# A nanobody interface on an Idiomarinaceae tail assembly chaperone

The nanobody covered a largely helical surface of the tail assembly chaperone from Idiomarinaceae, where exposed leucines and alanines lay among charged side chains, bordered by strands and loops. All structures and binding outcomes described here were computational estimates, and none was measured.

Target sequence: MGFKFKRVNEITWPVTADVPQDGGKTEKHDFFCRFRYITRSEFNRLQALGEEALMRHVIVGVGETKEDIDTTEKTIREVTEVPYYTSAIYQAFLKVLIGAEAKN

Starting nanobody: QVQLQESGGGLVQAGGSLRLSCKASGILSLFNSVTWYRQAPGKERELVALIFVDGFAFTVDSVKGRFTISRDNVQNTVYLEMNNLKPEDTAVYYCNAKRRRLGADYWGQGTQVTVSS

Predicted structure:
């Protein structure tokens, strides 16, 4: 009897970024990122190109709501140029890969 | 409905150069990325280079400084310029095109590159 996979090929996931503010504090920015599913093998291959290439590949889009995802390449590039957004999205993506629940 | 056709492979001496082409039968700018992969006999397929629709390009460390990926949206073609070729670059080279949203990937048939010492 074979193992039957449950697969979600694209998933919209909540993300919280800690955005630096003047004076040494951060503010939370809650938003949504839509990810494409990739296998472990493809994840490893993409990491060989670096984190920016990986993130630009797996991010389908970002949005303030899960119903209004902006999928334009310009927006995705701009987000991946900002380390505190990219860091938050990467952490969220790792949770998706391992099946961890989204927090809050 | 889009077909990809690789060309430009062949036999070359170590230190030589080749330019691979990946020509699309349709509008290439509909895809958000085009990737060159390679696979040597008995080895796993590996990613070599990737270019996004906006022209930003990435290459793996093993070919850094030797390979350059580029695109020509008028000709619907992606190129891989390979310089200072080494025997370890010997492989079948494939191109793959992906849309931003999940859908069918499109693959070329592959072109053989053989680098003799």
């Amino acid at each position: 009897m074979g193992f039957k996979f449950k697969r979600v090929n694209e998933i919209t996931w909540p993300v919280t970024a800690d955005v630096p503010q003047d004076g040494g504090k951060t503010e939370k920015h809650d938003f949504f990122c839509r990810f494409r599913y990739i296998t472990r093998s493809e994840f490893n291959r993409l990491q060989a190109l670096g984190e920016e290439a990986l993130m630009r590949h797996v991010i389908v889009g970002v949005g303030e709501t899960k119903e209004d995802i902006d999928t334009t390449e310009k927006t995705i590039r701009e987000v991946t140029e900002v380390p505190y957004y990219t860091s938050a999205i990467y952490q969220a993506f790792l949770k998706v890969l391992i099946g961890a629940e989204a927090k809050n | 409905q889009v077909q990809l056709q690789e060309s430009g492979g062949g036999l070359v001496q170590a230190g030589g150069s080749l330019r691979l082409s990946c020509k699309a039968s349709g509008i290439l700018s509909l895809f958000n990325s085009v990737t060159w992969y390679r696979q040597a006999p008995g080895k796993e397929r590996e990613l070599v280079a990737l270019i996004f629709v906006d022209g930003f390009a990435f290459t793996v460390d093993s070919v850094k400084g030797r390979f350059t990926i580029s695109r020509d949206n008028v000709q619907n073609t992606v190129y891989l310029e390979m310089n200072n070729l080494k025997p370890e670059d010997t492989a079948v080279y494939y191109c793959n095109a992906k849309r931003r949203r999940l859908g069918a990937d499109y693959w070329g048939q592959g072109t053989q590159v053989t680098v003799s010492s």

Numbering ran sequentially along each chain, without an antibody scheme. Initially, the binder's framework and CDR2 covered the helical patch around target Leu49 and Ala53, while CDR3 reached towards target Glu10, Arg36 and Glu73. A script chose the changes, and each mutant was built on and compared with the reference, the best design up to that point.

## The CDR3 edge and the CDR2 face

With Asn32Asp, Arg101Asp and Leu102Arg, predicted binding dropped sharply. No reliable pose emerged. Binder Arg101 had formed a salt bridge with target Glu10, which aspartate might repel. Binder Leu102 had lain against target Asn9 and Glu10, while Asn32 had only grazed the target.

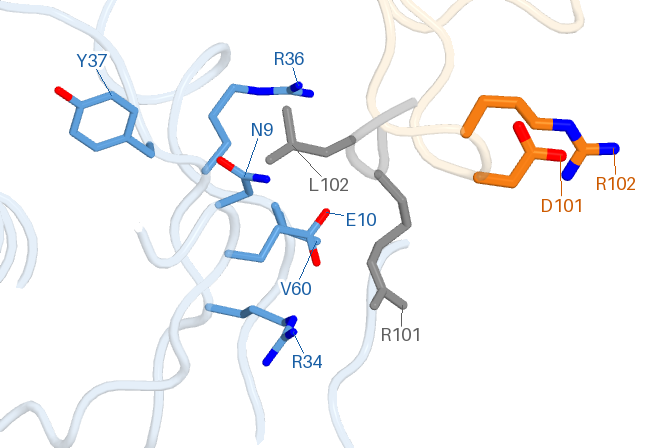
Arg101Asp and Leu102Arg overlaid on the earlier pose near target Asn9, Glu10 and Arg34, with old side chains gray, new ones orange and target residues blue. Only one of the repeated predictions is pictured each time, with dashes for its possible hydrogen bonds; some don't hold up in repeat predictions, and the text doesn't count them.

Swapping in Phe56Lys and Leu102Gly gave a stronger predicted binder, which became the reference. Binder Phe56 had rested against target Arg56 and Arg77. Lysine kept the Arg56 contact and formed salt bridges with target Glu52 and Glu81, plausibly exploiting acids that phenylalanine could not. Binder Gly102 made no steady contact, and the two contributions could not be separated.

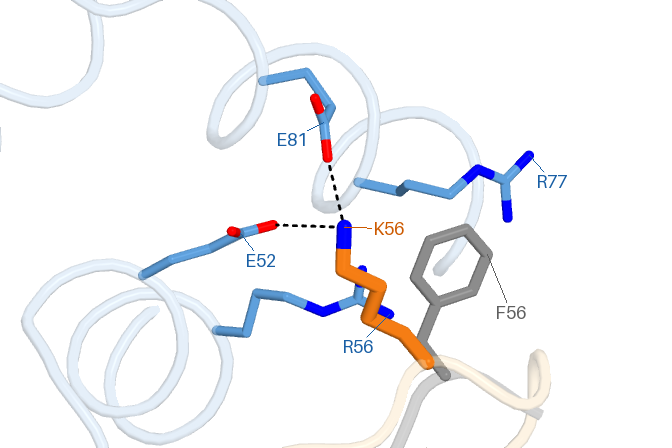
Phe56Lys among target Glu52, Arg56, Arg77 and Glu81.

In the Leu50Phe, Lys56Asn and Arg101Asn mutant, predicted recognition was far poorer. Its placement was uncertain. Neutral asparagines could not reproduce the salt bridges of binder Lys56 and Arg101, and phenylalanine may have crowded target Leu49, which binder Leu50 had touched.

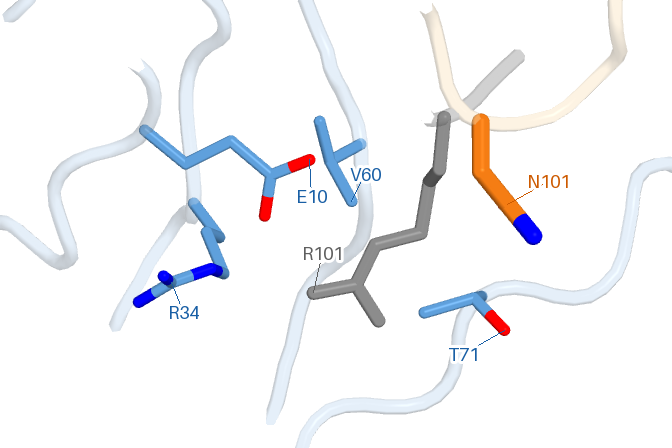
Arg101Asn overlaid on the earlier pose near target Glu10, Arg34 and Val60.

When Phe58Ser, Arg99Val and Arg100Leu were tried, modelled binding fell steeply. No dependable complex resulted. Binder Phe58 had covered target Leu49, Glu52 and Ala53, and the Arg99 backbone had bonded to target Arg36. Binder Arg100 had combined a salt bridge to target Glu73, hydrogen bonds to Arg36 and the Ile59 backbone, and contact with Ile76. Leucine offered only the nonpolar part of that side chain's chemistry.

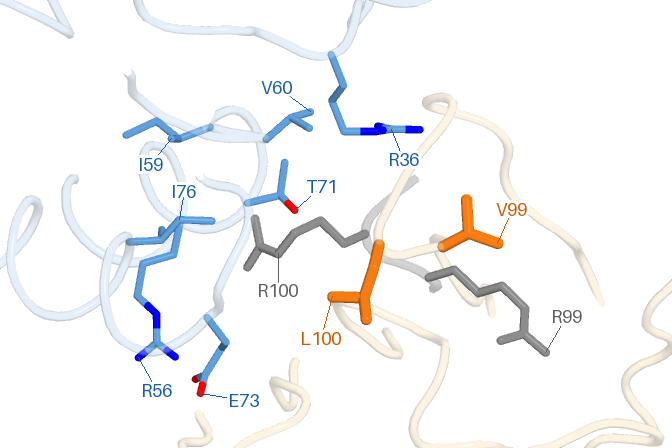
Arg100Leu and Arg99Val near target Arg36, Ile59, Glu73 and Ile76.

## The helical patch and its neighbouring pocket

Introducing Phe52Ile and Arg100Gly left a weaker predicted binder. Binder Phe52 had spanned target Ala53, Arg56 and His57, whereas isoleucine reached only Arg56. Glycine merely brushed target Arg36, giving up the arginine's network, and binder Arg101 also lost its salt bridge to target Glu10.

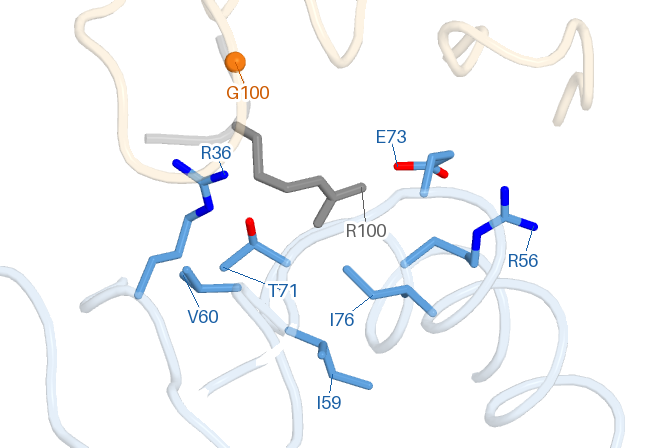
Arg100Gly near target Arg36, Ile59, Glu73 and Ile76.

For Phe52Gly, Thr59Lys and Arg101Phe, computed recognition was poorer than in the reference. The nanobody adopted another pose, with its Phe101 against target Glu67 and Asp68 and neither Gly52 nor Lys59 steadily engaged. Losing both the ring at 52 and the charge at 101 may have loosened the original arrangement.

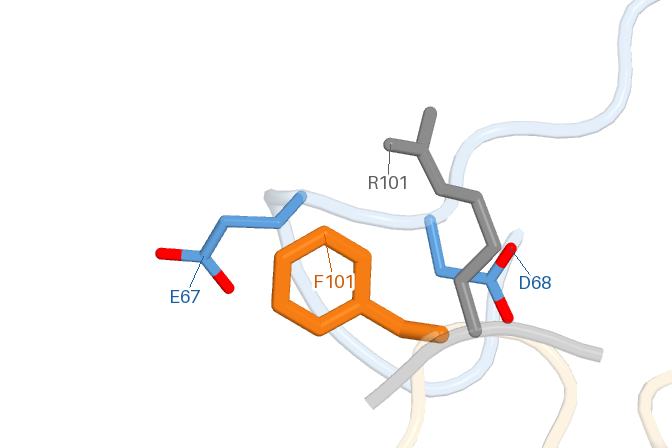
Arg101Phe beside target Glu67 and Asp68, with the old binder overlaid on the new pose.

With Leu50Asn and Phe58Leu, predicted binding declined. The pose again shifted, and neither new residue held a contact. Both original side chains had met target Leu49, suggesting that a polar amide and a smaller hydrophobe covered this nonpolar spot poorly.

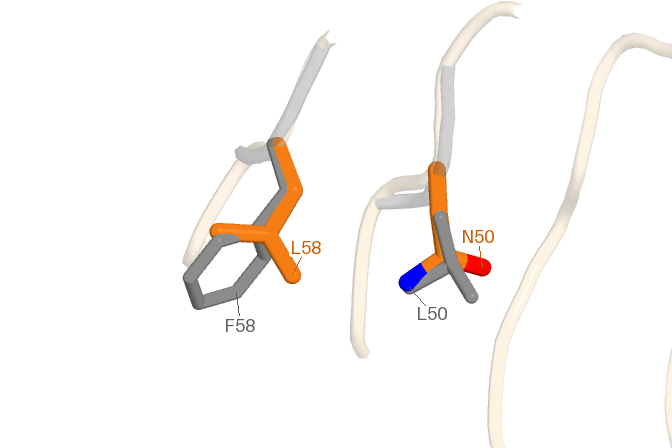
Phe58Leu and Leu50Asn, with the old binder overlaid on the new pose and no target residue close enough to draw.

Substituting Val53Asn and Arg100Asn produced a binder expected to be weaker. Binder Asn53 added a hydrogen bond to target Glu73, which valine had simply touched. However, binder Asn100 only skimmed target Arg36, Val60 and Glu73. The short, neutral amide probably cost more than the new bond returned.

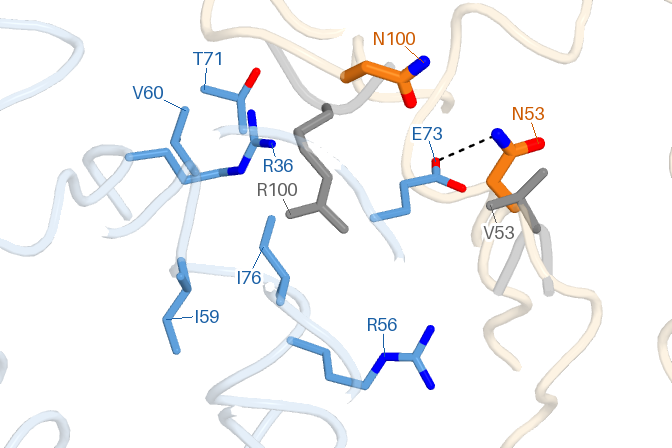
Arg100Asn and Val53Asn near target Arg36, Val60 and Glu73.

In the Leu50Val, Phe52Leu and Arg99Tyr mutant, modelled recognition was much poorer. No trustworthy pose was found. Smaller side chains at binder positions 50 and 52 may have left gaps over target Leu49, Ala53 and His57. Binder Arg99 had bonded through its backbone, so the tyrosine's effect was unclear.

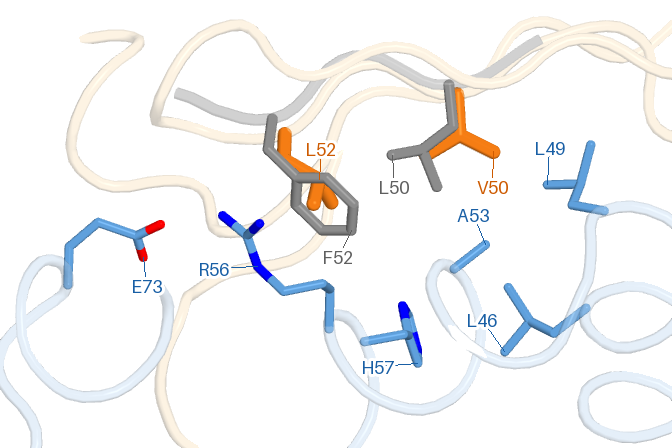
Phe52Leu and Leu50Val near target Leu49, Ala53, Arg56 and His57.

On trying Lys56Tyr, Phe58Met and Arg100Tyr, predicted binding dropped heavily. The complex could not be modelled with confidence. Tyrosines lacked the charge that had paired binder Lys56 with target Glu52 and Glu81, and binder Arg100 with target Glu73. Methionine also lacked the flat face that binder Phe58 had presented to the helix.

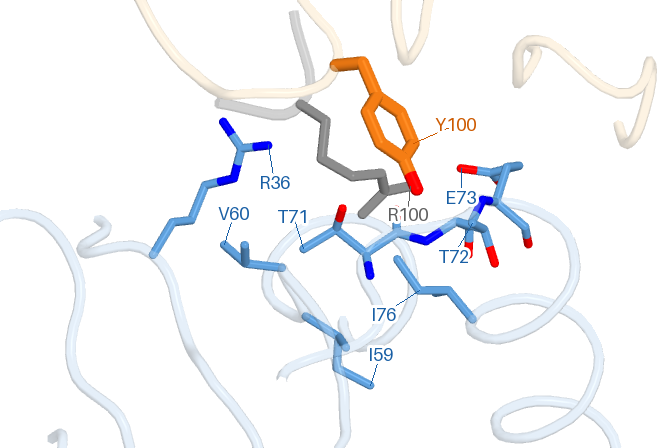
Arg100Tyr overlaid on the earlier pose near target Arg36, Glu73 and Ile76.

## Contacts around target Arg36, Glu73 and Glu10

Swapping in Val53Thr, Lys98Leu and Gly103Ser yielded a stronger predicted binder, adopted as the reference. Binder Thr53 made a backbone hydrogen bond with target Glu73, as did Asp54. Binder Leu98 kept lysine's contact with target His57 and added Arg36, perhaps because an uncharged chain sat more easily beside arginine. Binder Ser103 lightly touched target Asn9 and Tyr37, and the Gly102 backbone bonded to target Arg36. No single change could be credited.

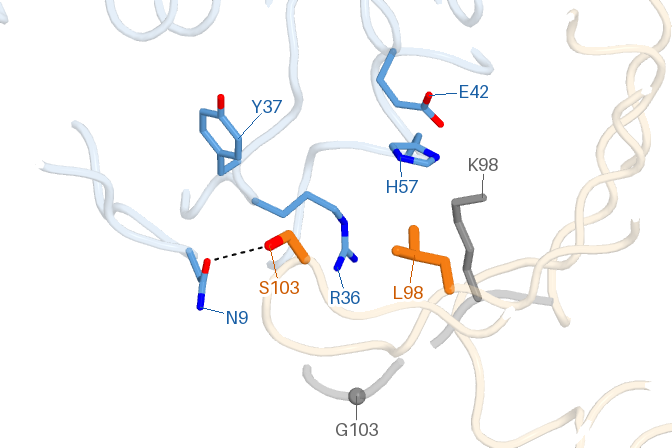
Lys98Leu and Gly103Ser near target Asn9, Arg36, Tyr37 and His57.

For Lys56Arg and Ser103Asn, predicted recognition was far below the reference. No credible pose remained. Arginine retained the charge that binder Lys56 had offered target Glu52 and Glu81, and Ser103 had made only faint contacts, so the earlier contacts did not explain the loss.

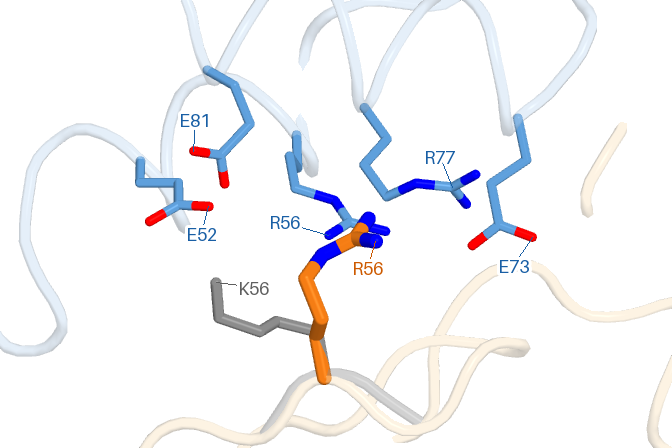
Lys56Arg overlaid on the earlier pose near target Glu52, Arg56 and Glu81.

With Phe31Met, Ser33Thr and Arg101Lys, computed binding rose, and this mutant became the reference. Neither new CDR1 residue contacted the target steadily. Binder Lys101 only grazed target Glu10, Val60 and Thr71, giving up arginine's salt bridge to Glu10 but also its unfavourable closeness to target Arg34. Binder Thr53 now bonded to target Glu73 through its side chain, Arg100 gained a bond to the target Arg56 backbone, and Lys56 lost its bridge to target Glu52. These mixed shifts did not clearly account for the gain.

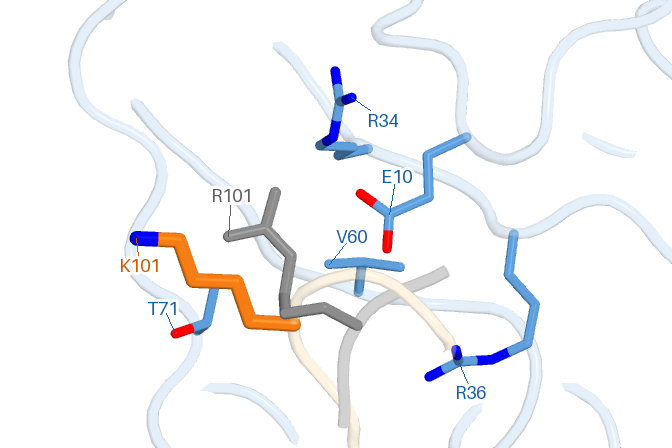
Arg101Lys near target Glu10, Arg34, Val60 and Thr71.

## CDR2 along the target helix

Introducing Leu50Phe and Phe58Val left a much weaker predicted binder. Its pose was unresolved. Both binder positions had contacted target Leu49, and moving the ring from one to the other apparently did not preserve the fit.

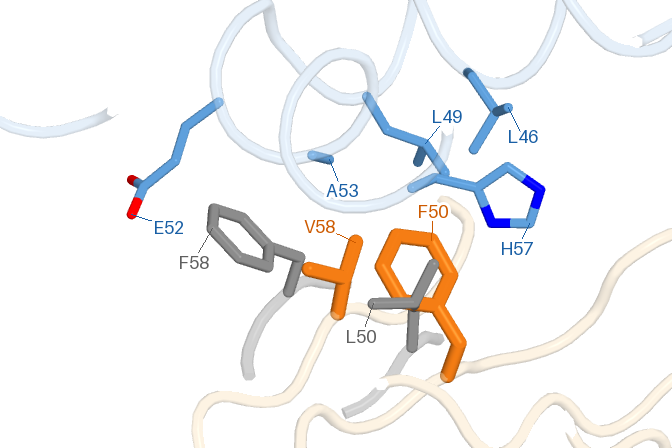
Leu50Phe and Phe58Val near target Leu49, Glu52 and Ala53.

In the Phe52Val and Gly102Lys mutant, expected recognition was far poorer. Valine, like isoleucine before it, retained target Arg56 but lost Ala53 and His57. The backbone bonds from binder positions 102 and 103 to target Glu10 disappeared, perhaps because the turn needed glycine's flexibility to make them. Binder Tyr37 also lost its hydrogen bond to target Glu42, although binder Lys56 regained its bridge to target Glu52.

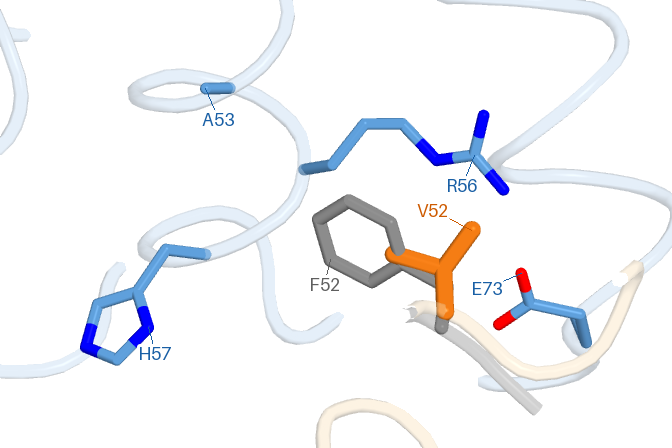
Phe52Val near target Ala53, Arg56 and His57.

When Met31Phe, Thr53Val and Lys56Leu were tried, predicted binding fell markedly. Binder Val53 still touched target Glu73 but had no hydroxyl to bond with it. Binder Leu56 lay against target Glu52 instead of Arg56, with no charge to complement the acid. Binder position 31 remained out of contact, and framework hydrogen bonds to target Glu42 and Arg45 were lost.

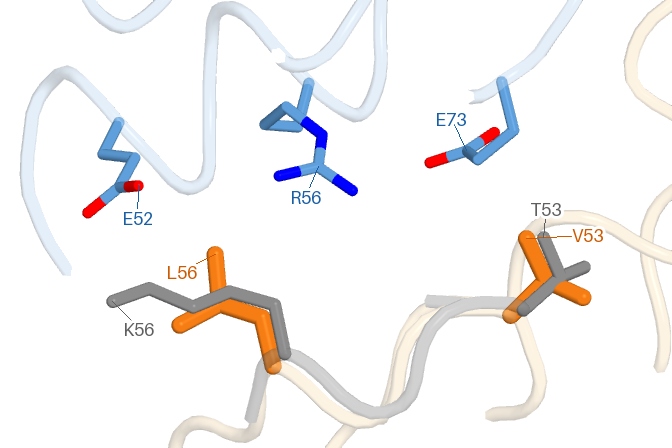
Lys56Leu and Thr53Val near target Glu52, Arg56 and Glu73.

Substituting Phe58Leu and Arg99Pro gave a far weaker binder, according to the model. No pose was convincing. Leucine removed the ring covering target Leu49, Glu52 and Ala53. Binder Arg99 had only brushed target Arg36, but proline may have distorted the backbone next to binder Arg100.

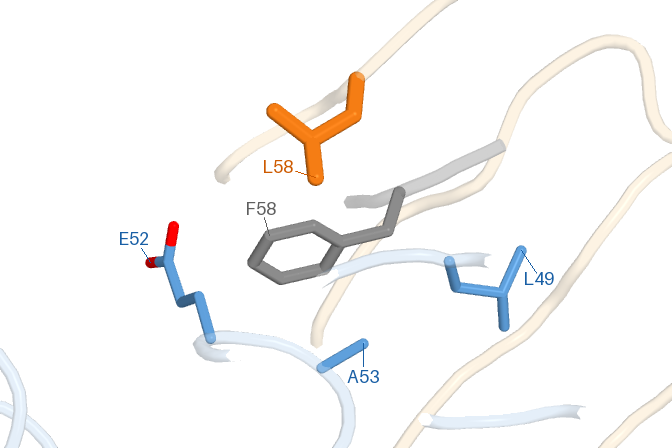
Phe58Leu near target Leu49, Glu52 and Ala53.

## The whole interface

The best design carried Phe31Met, Ser33Thr, Val53Thr, Phe56Lys, Lys98Leu, Arg101Lys, Leu102Gly and Gly103Ser. It was predicted to bind far better than the start, with a confidently modelled interface.

Final nanobody: QVQLQESGGGLVQAGGSLRLSCKASGILSLMNTVTWYRQAPGKERELVALIFTDGKAFTVDSVKGRFTISRDNVQNTVYLEMNNLKPEDTAVYYCNALRRKGSADYWGQGTQVTVSS

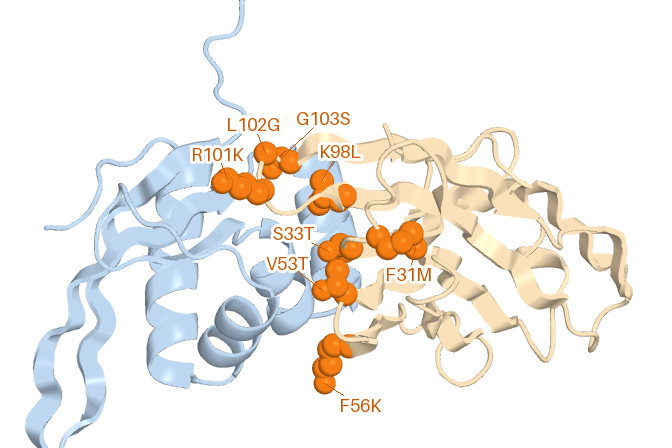
The final complex, with the target pale blue, the binder pale orange and side chains differing from the start as orange spheres.

Because changes always came in groups, the preferences at individual positions remained inferences. The predictions favoured a hydrophobic centre of binder Leu50, Phe52 and Phe58 over target Leu49, Ala53 and His57, supported by framework Leu47. Beside it, they favoured binder Arg100, whose long, charged side chain joined target Glu73 to the Arg56 and Ile59 backbone.

Around this centre, the preferred binder had a small hydroxyl side chain at 53 for target Glu73, lysine at 56, and leucine at 98 against target Arg36 and His57. Lysine at 101 preceded a compact Gly102 and Ser103 segment bonded to target Glu10. Binder Tyr37 and Asp54, never varied, engaged target Glu42 and the Arg56 and Arg77 pair, respectively.

The predictions argued against shrinking either central phenylalanine, replacing Leu50, Arg99 or Arg100, removing the positive charge at 101, or putting a long basic side chain at 102. Even arginine for Lys56 appeared in a disfavoured mutant, so matching charge alone gave no assurance of predicted binding.